Designing an antibody against a Neobacillus SCP2 domain

A glutamate sits between a leucine and a histidine on an early helix of the SCP2 domain-containing protein from Neobacillus, placing a negative charge right beside a greasy side chain. That protein was the target for an antibody Fv that went through a series of mutations. All structures here came from models, and the effects on binding were predicted by scoring those interfaces, not measured.

Target: MIMIEILSKFVQALEHQAHVLPLIRKTDLQLHLEVNDQTAVLVFHNGEIFIKPDAVNQLTRFKISGTKDSFKLLLEGKEKLRKLERTGRLEVIAPLRTTLLLESIFYLTRPDDYLEKII

Starting antibody: VH: QVQLVQSGAEVKKPGSSVKVSCKASGYTFTYYAISWVRQAPGQGLEYLGYIFPSSGGANYNDKFKGRVTITADKSTSTAYMELSSLRSEDTAVYYCARIADLSVIFDLAVWGQGTMVTVSS VL: DVVMTQSPLSLPVTLGQPASISCRSSQSVLTALGKNRLYWFQQRPGQSPRRLIYKASNRDSGVPDRFSGSGSGTDFTLKISRVEAEDVGVYYCMQGYTPLLTFGQGTKLEIK

In silico complex, binder last:
Amino acid sequence: MIMIEILSKFVQALEHQAHVLPLIRKTDLQLHLEVNDQTAVLVFHNGEIFIKPDAVNQLTRFKISGTKDSFKLLLEGKEKLRKLERTGRLEVIAPLRTTLLLESIFYLTRPDDYLEKII
Amino acid sequence: QVQLVQSGAEVKKPGSSVKVSCKASGYTFTYYAISWVRQAPGQGLEYLGYIFPSSGGANYNDKFKGRVTITADKSTSTAYMELSSLRSEDTAVYYCARIADLSVIFDLAVWGQGTMVTVSS
Amino acid sequence: DVVMTQSPLSLPVTLGQPASISCRSSQSVLTALGKNRLYWFQQRPGQSPRRLIYKASNRDSGVPDRFSGSGSGTDFTLKISRVEAEDVGVYYCMQGYTPLLTFGQGTKLEIK
């Protein structure tokens, strides 16, 4: 539930971040996010980004698992994905190239900076 | 069916406060932000702010400078908008509205029926 | 604030004839991902607003195909190919590019 709010804010901010746009255009994948017992899928396809809540139990090629607090740090751009993985705060199931791409997208996106400036 | 049902019309005196409710049904209340919009008689639409019910995090149009408070009660699936220090120019129909898509916070896909608030002495 | 300007503000139309409403924003509402955060609403007399068009050109569920939206960046148009009696009301454009949502002044559509 709270993960959906954080993820929605992330996607909204990302659509206004011109500096991550080249990364988004080249990305075509589904990323499964598992926060405790909650799941969601972040889909990158044809330069669009979607959220699918309550993903059905599917085997996935790319998955990030962990706690709400660790996902908050990640999606708010406050900590790097690989550091969160190295310190055991998130589990990442993806090739290194995909992990580095995702790290760049997450770390360069600042949802709070975008939302705080406007209302 | 997604529905937003608002509380009934109110008549208020200047300087008082009003609290309008918006009861949601037909969806997972905590998944979607709720926005508030008002419309003075014969006038256009004016945005007040929004809330995420899951966290209670709310953001407001600076024009109202702390006069507006938006809250949510997860246990009753109800959002509230309270406007204080009422003035005659606050006479309007107040609407709640929900976003269409989890990926888009600033879209007003589903609207409540509106609540008329009349401020008169 | 992003200012939304509609024209005309009053639109008398003969039944069965086309109608066209213009909306201009004071800044581009096109996101870096190429999406126009522009929306059209219909408010029938005595009713709440109803979304007709989202992201400039996509019809909402249950909206007749005689309604269409077009445009990009700062200039947008809502068209009704053949006006019906039920189309009477006020039409608003809205931008959702910034979190401070702003609306056009409204266009009152009337049957001559």

HC and LC mark the antibody's heavy and light chains, each numbered sequentially, and residues without a chain label belong to the target. Each variant was made from the current lead and compared with it. The first lead was the starting antibody, which could not be placed reliably on the target.

HC Y50P, in CDR-H2, ranked worse and was dropped. Neither the tyrosine nor the proline version had a trustworthy pose, so no contacts could explain the difference.

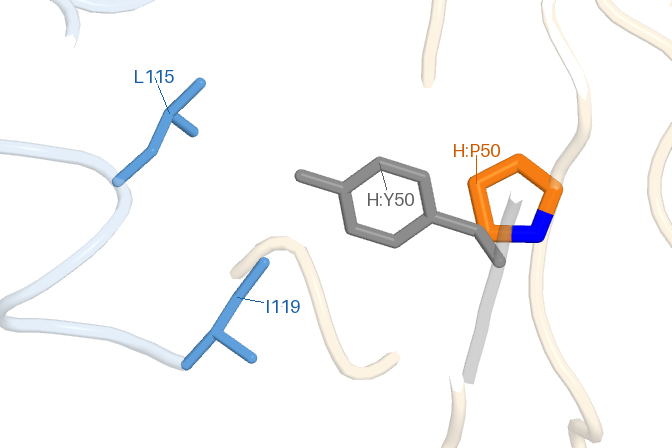
HC Y50P near target Leu115 and Ile119, with the old side chain in gray, the new one in orange and target residues in blue. Each close-up shows one of several predicted models, with close polar atoms joined by dashes; the text follows the consensus of the predictions, so the two can differ.

HC Y31D/L102P with LC L33F ranked far better and became the current lead. The antibody now had a defined pose. HC Asp31 in CDR-H1 rested against Ile4, while HC Pro102 in CDR-H3 touched Ile4 and Ile51 and made a backbone hydrogen bond to Ser8. In CDR-L1, LC Phe33 lay against Glu15 and the hydrophobic patch of Leu14, Leu21 and Ile24. Nonpolar rings plausibly suited these surfaces, but the mutations arrived together and the gain could not be assigned to any one.

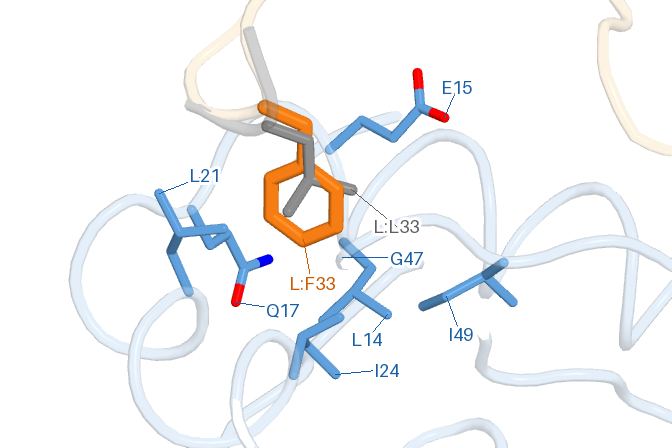
LC L33F beside target Leu14, Glu15, Leu21 and Ile24.

LC A32R ranked far worse. The CDR-L1 alanine had nestled against His16 and Ala18, its backbone hydrogen bonded to that of Glu15. With arginine there was no reliable pose, perhaps because so close an approach left no room for a long, charged side chain.

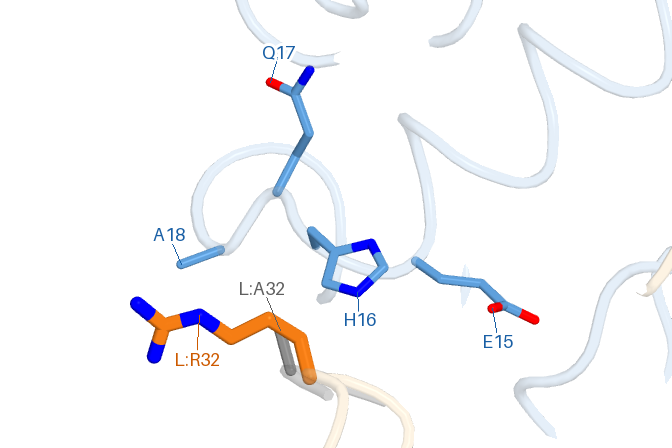
LC A32R with target Glu15, His16, Gln17 and Ala18.

With LC R37Q, also in CDR-L1, the design ranked better, and the mutation was kept. Arginine had formed a salt bridge with Glu15, which glutamine only grazed. However, LC Thr31 gained a hydrogen bond to Glu15, and the backbone of HC Ile105 gained one to Gln12. These may have more than repaid the lost charge pair.

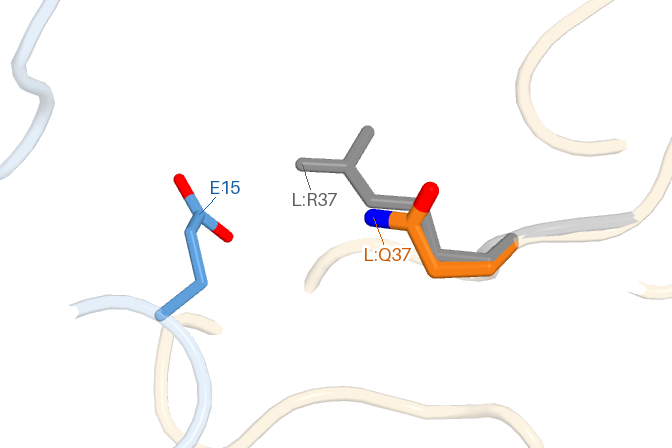
LC R37Q and target Glu15.

HC P102A ranked worse. Alanine preserved the backbone hydrogen bond to Ser8 but gave up proline's packing against Ile4 and Ile51. Elsewhere, HC Ile105 reached Lys9 and LC Thr31 lost its bond to Glu15. The proline ring probably supplied both nonpolar surface and a stiffer CDR-H3.

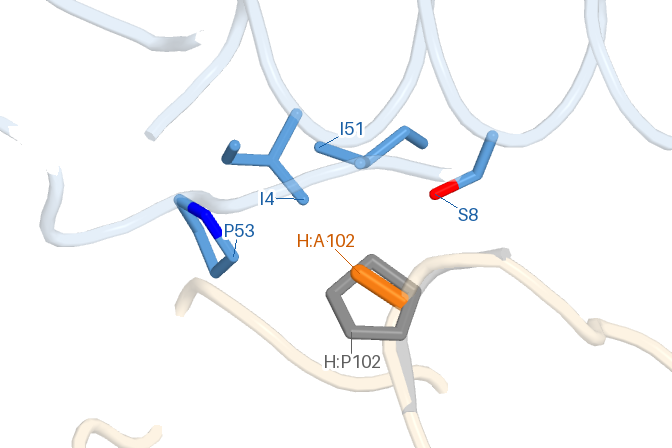
HC P102A near target Ile4, Ser8 and Ile51.

The CDR-H3 mutation HC V104D ranked better and joined the current lead. Both valine and aspartate merely brushed Gln12, so local contacts did not explain the gain. The changes lay farther away, where LC Lys35 gained packing and a salt bridge with Glu15, and LC Pro99 met Tyr114. The effect may have been indirect.

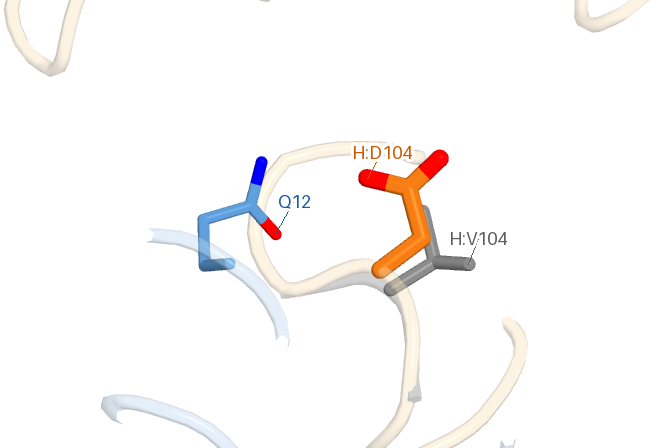
HC V104D beside target Gln12.

HC S54T/D104I with LC F33W ranked far worse. Tryptophan kept the phenylalanine's contacts, reached Ile49 and added hydrogen bonds to the target backbone, while HC Ile104 still only skimmed Gln12. In CDR-H2, HC Thr54 touched Met1 but lacked serine's hydrogen bond to Glu5. HC Thr30 and HC Asp31 also lost their bonds to the Met1 backbone, and the aspartate left Ile4. Losses around the target's N-terminus may have outweighed the gains, though no single mutation could be blamed.

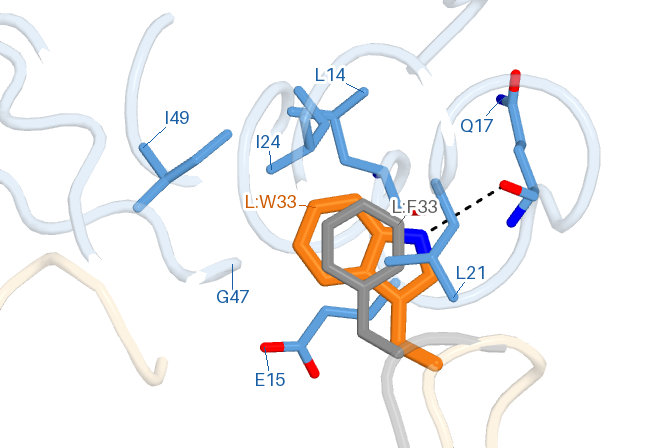
LC F33W among target Leu14, Glu15, Gln17, Leu21, Ile24 and Ile49.

LC P99F, in CDR-L3, ranked worse. Proline had sat against Tyr114 and Leu115, whereas the larger phenylalanine found no lasting contact, suggesting that a compact shape mattered here. Some contacts appeared elsewhere, but HC Asp31 let go of Met1 and Ile4, and HC Ser54 lost its bond to Glu5.

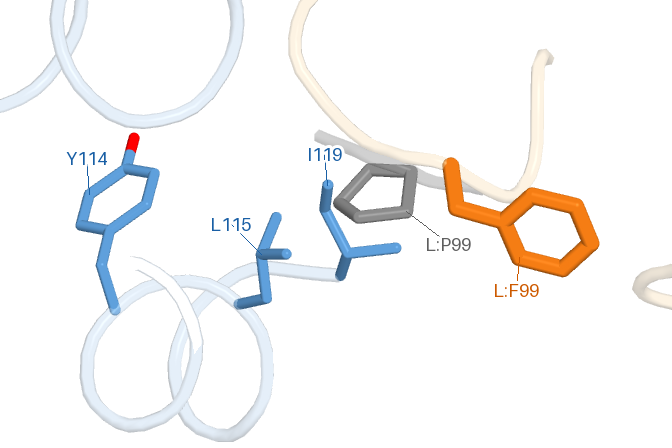
LC P99F with target Tyr114, Leu115 and Ile119.

The variant carrying LC F33V/K35R/T98I ranked far worse. Valine no longer reached Leu14. LC Lys35 had paired with Glu15, but arginine formed its salt bridge with Glu48, and the LC Thr31 bond to Glu15 also disappeared. LC Ile98 touched Ile118, where threonine had hardly met Tyr114. A looser fit around Leu14 and Glu15 was one possible cause.

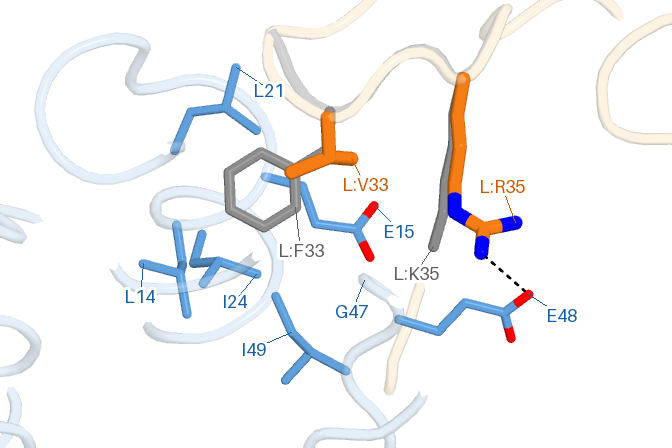
LC F33V/K35R near target Leu14, Glu15, Leu21, Ile24 and Glu48.

HC F52R/P102W with LC Y97S ranked far worse and had no dependable pose. In the current lead, HC Phe52 lay across Glu5, Ser8 and Lys9, HC Pro102 against Ile4, and LC Tyr97 against His16. Replacing all of these rings probably disrupted the fit in several loops, but their separate effects remained unknown.

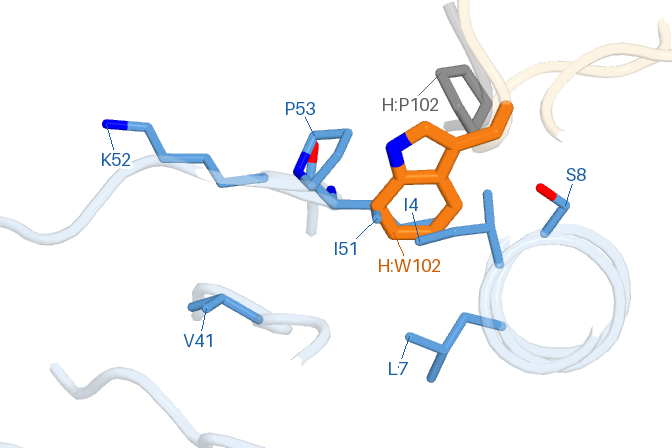
HC P102W, laid onto the earlier design's pose, near target Ile4, Leu7, Ser8 and Ile51.

HC I105P ranked far worse. The CDR-H3 isoleucine had packed against Ser8 and Gln12 and made a backbone hydrogen bond to Gln12. Proline retained only the Gln12 packing. Its missing backbone NH and restricted geometry could account for that, and CDR-H1 also lost its contacts with Met1 and Ile4.

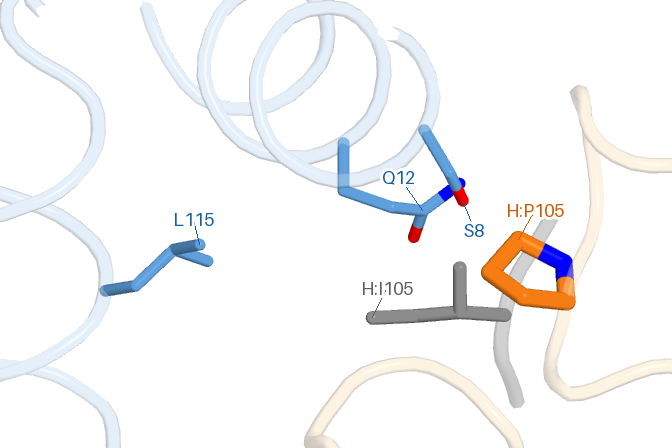
HC I105P with target Ser8, Gln12 and Leu115.

Combining HC Y50M/S55D with LC T98W gave a variant that ranked far worse. HC Ser55 had hydrogen bonded to Glu5. Aspartate put a negative charge beside that glutamate, a likely penalty despite a new salt bridge to Lys68. HC Met50 lost tyrosine's faint touch on Leu115, and LC Trp98 met His16 while LC Ala32 lost contact with it. Any of these changes could have contributed.

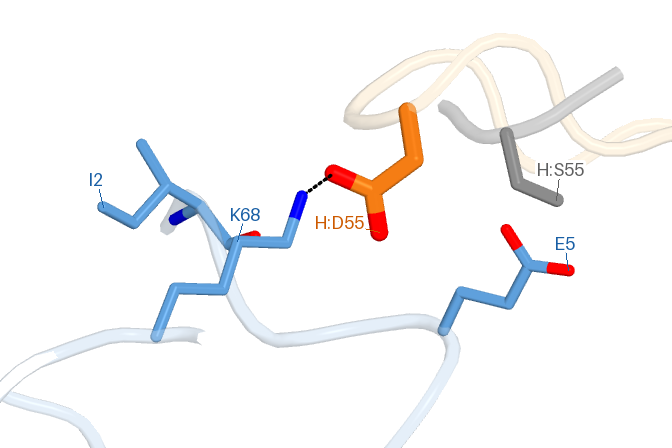
HC S55D near target Ile2, Glu5 and Lys68.

LC F33L, a return to the starting residue, ranked about the same, and phenylalanine stayed. Leucine kept Glu15 and Leu21, dropped Leu14 and Ile24, and gained a backbone hydrogen bond with Glu15. The aromatic ring thus seemed dispensable in this background. LC Lys35 also lost its salt bridge to Glu15, so that pair did not look essential either.

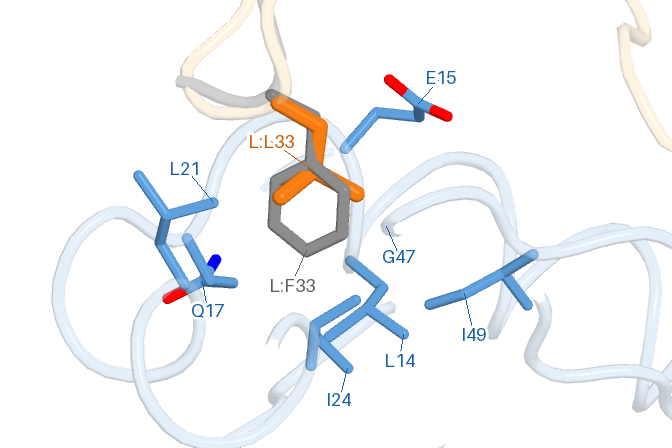
LC L33 and F33 compared for the mutation F33L, beside target Leu14, Glu15, Leu21 and Ile24.

HC A58V left the ranking essentially unchanged and was not carried forward. Neither side chain at this CDR-H2 position made persistent contact with the target, which probably explained the indifference.

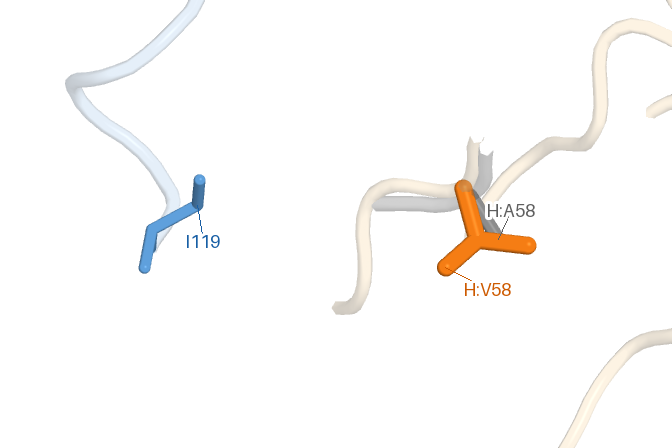
HC A58V and target Ile119.

HC S54V ranked worse. Valine kept serine's contact with Ile2 and added Met1, but had no hydroxyl to offer Glu5, and HC Asp31 lost its bond to the Met1 backbone. Threonine had also missed Glu5 in an earlier combination despite having a hydroxyl, so a branched side chain may have fitted poorly here.

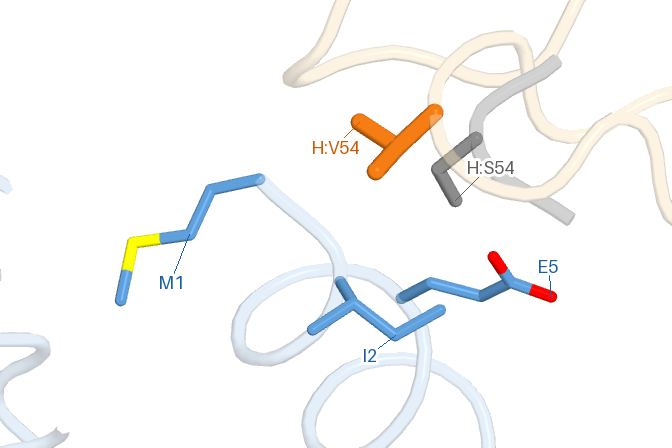
HC S54V with target Met1, Ile2 and Glu5.

HC D31N with LC A32S/Y97I ranked worse. Both new LC residues preserved their predecessors' contacts, including backbone bonds to Glu15 and Tyr114. HC Asn31 still touched Ile4 but lacked aspartate's hydrogen bond to the Met1 backbone, and LC Thr31 lost its bond to Glu15. Those missing bonds may have caused the decline, although no mutation was tested alone.

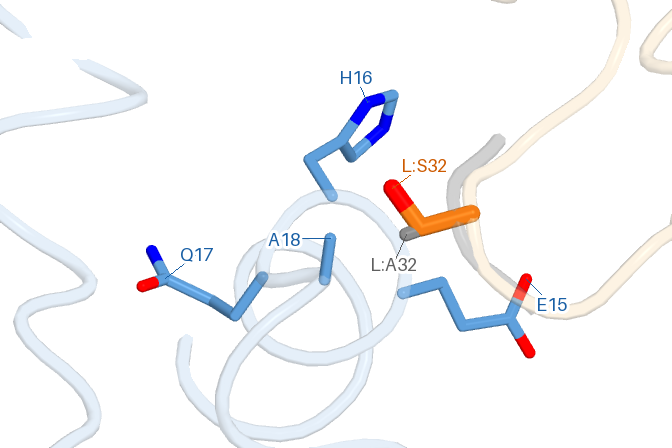
LC A32S beside target Glu15, His16, Gln17 and Ala18.

The best design overall carried HC Y31D/L102P/V104D and LC L33F/R37Q. It ranked far better than the starting antibody, and its interface was predicted with moderate confidence.

Final antibody: VH: QVQLVQSGAEVKKPGSSVKVSCKASGYTFTDYAISWVRQAPGQGLEYLGYIFPSSGGANYNDKFKGRVTITADKSTSTAYMELSSLRSEDTAVYYCARIADPSDIFDLAVWGQGTMVTVSS VL: DVVMTQSPLSLPVTLGQPASISCRSSQSVLTAFGKNQLYWFQQRPGQSPRRLIYKASNRDSGVPDRFSGSGSGTDFTLKISRVEAEDVGVYYCMQGYTPLLTFGQGTKLEIK

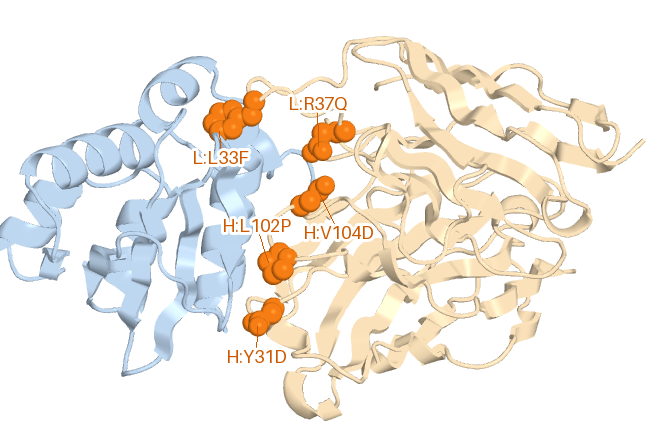
The whole final complex, with the target in pale blue, the antibody in pale orange and side chains that differ from the start as orange spheres.

The predictions favored a binder that followed the target from Met1 to Ala18 with close packing and hydrogen bonds. At the N-terminal end, that meant HC Thr30 and HC Asp31 bonding to the Met1 backbone, HC Phe52 lying along the helix, and small hydroxyl side chains, HC Ser54 and HC Ser55, facing Glu5. In CDR-H3, single mutations supported a compact proline at HC 102 against Ile4, aspartate over valine at HC 104, and isoleucine at HC 105 with its backbone available to Gln12.

Around Glu15, the favored arrangement was a hydrogen bond from LC Thr31, a small residue at LC 32 and glutamine over arginine at LC 37. Either phenylalanine or leucine served at LC 33 by the hydrophobic patch, and proline suited LC 99 against Tyr114 and Leu115. The predictions argued against arginine at LC 32, phenylalanine at LC 99, proline at HC 105, valine at HC 54 and, less certainly, an acidic side chain beside Glu5.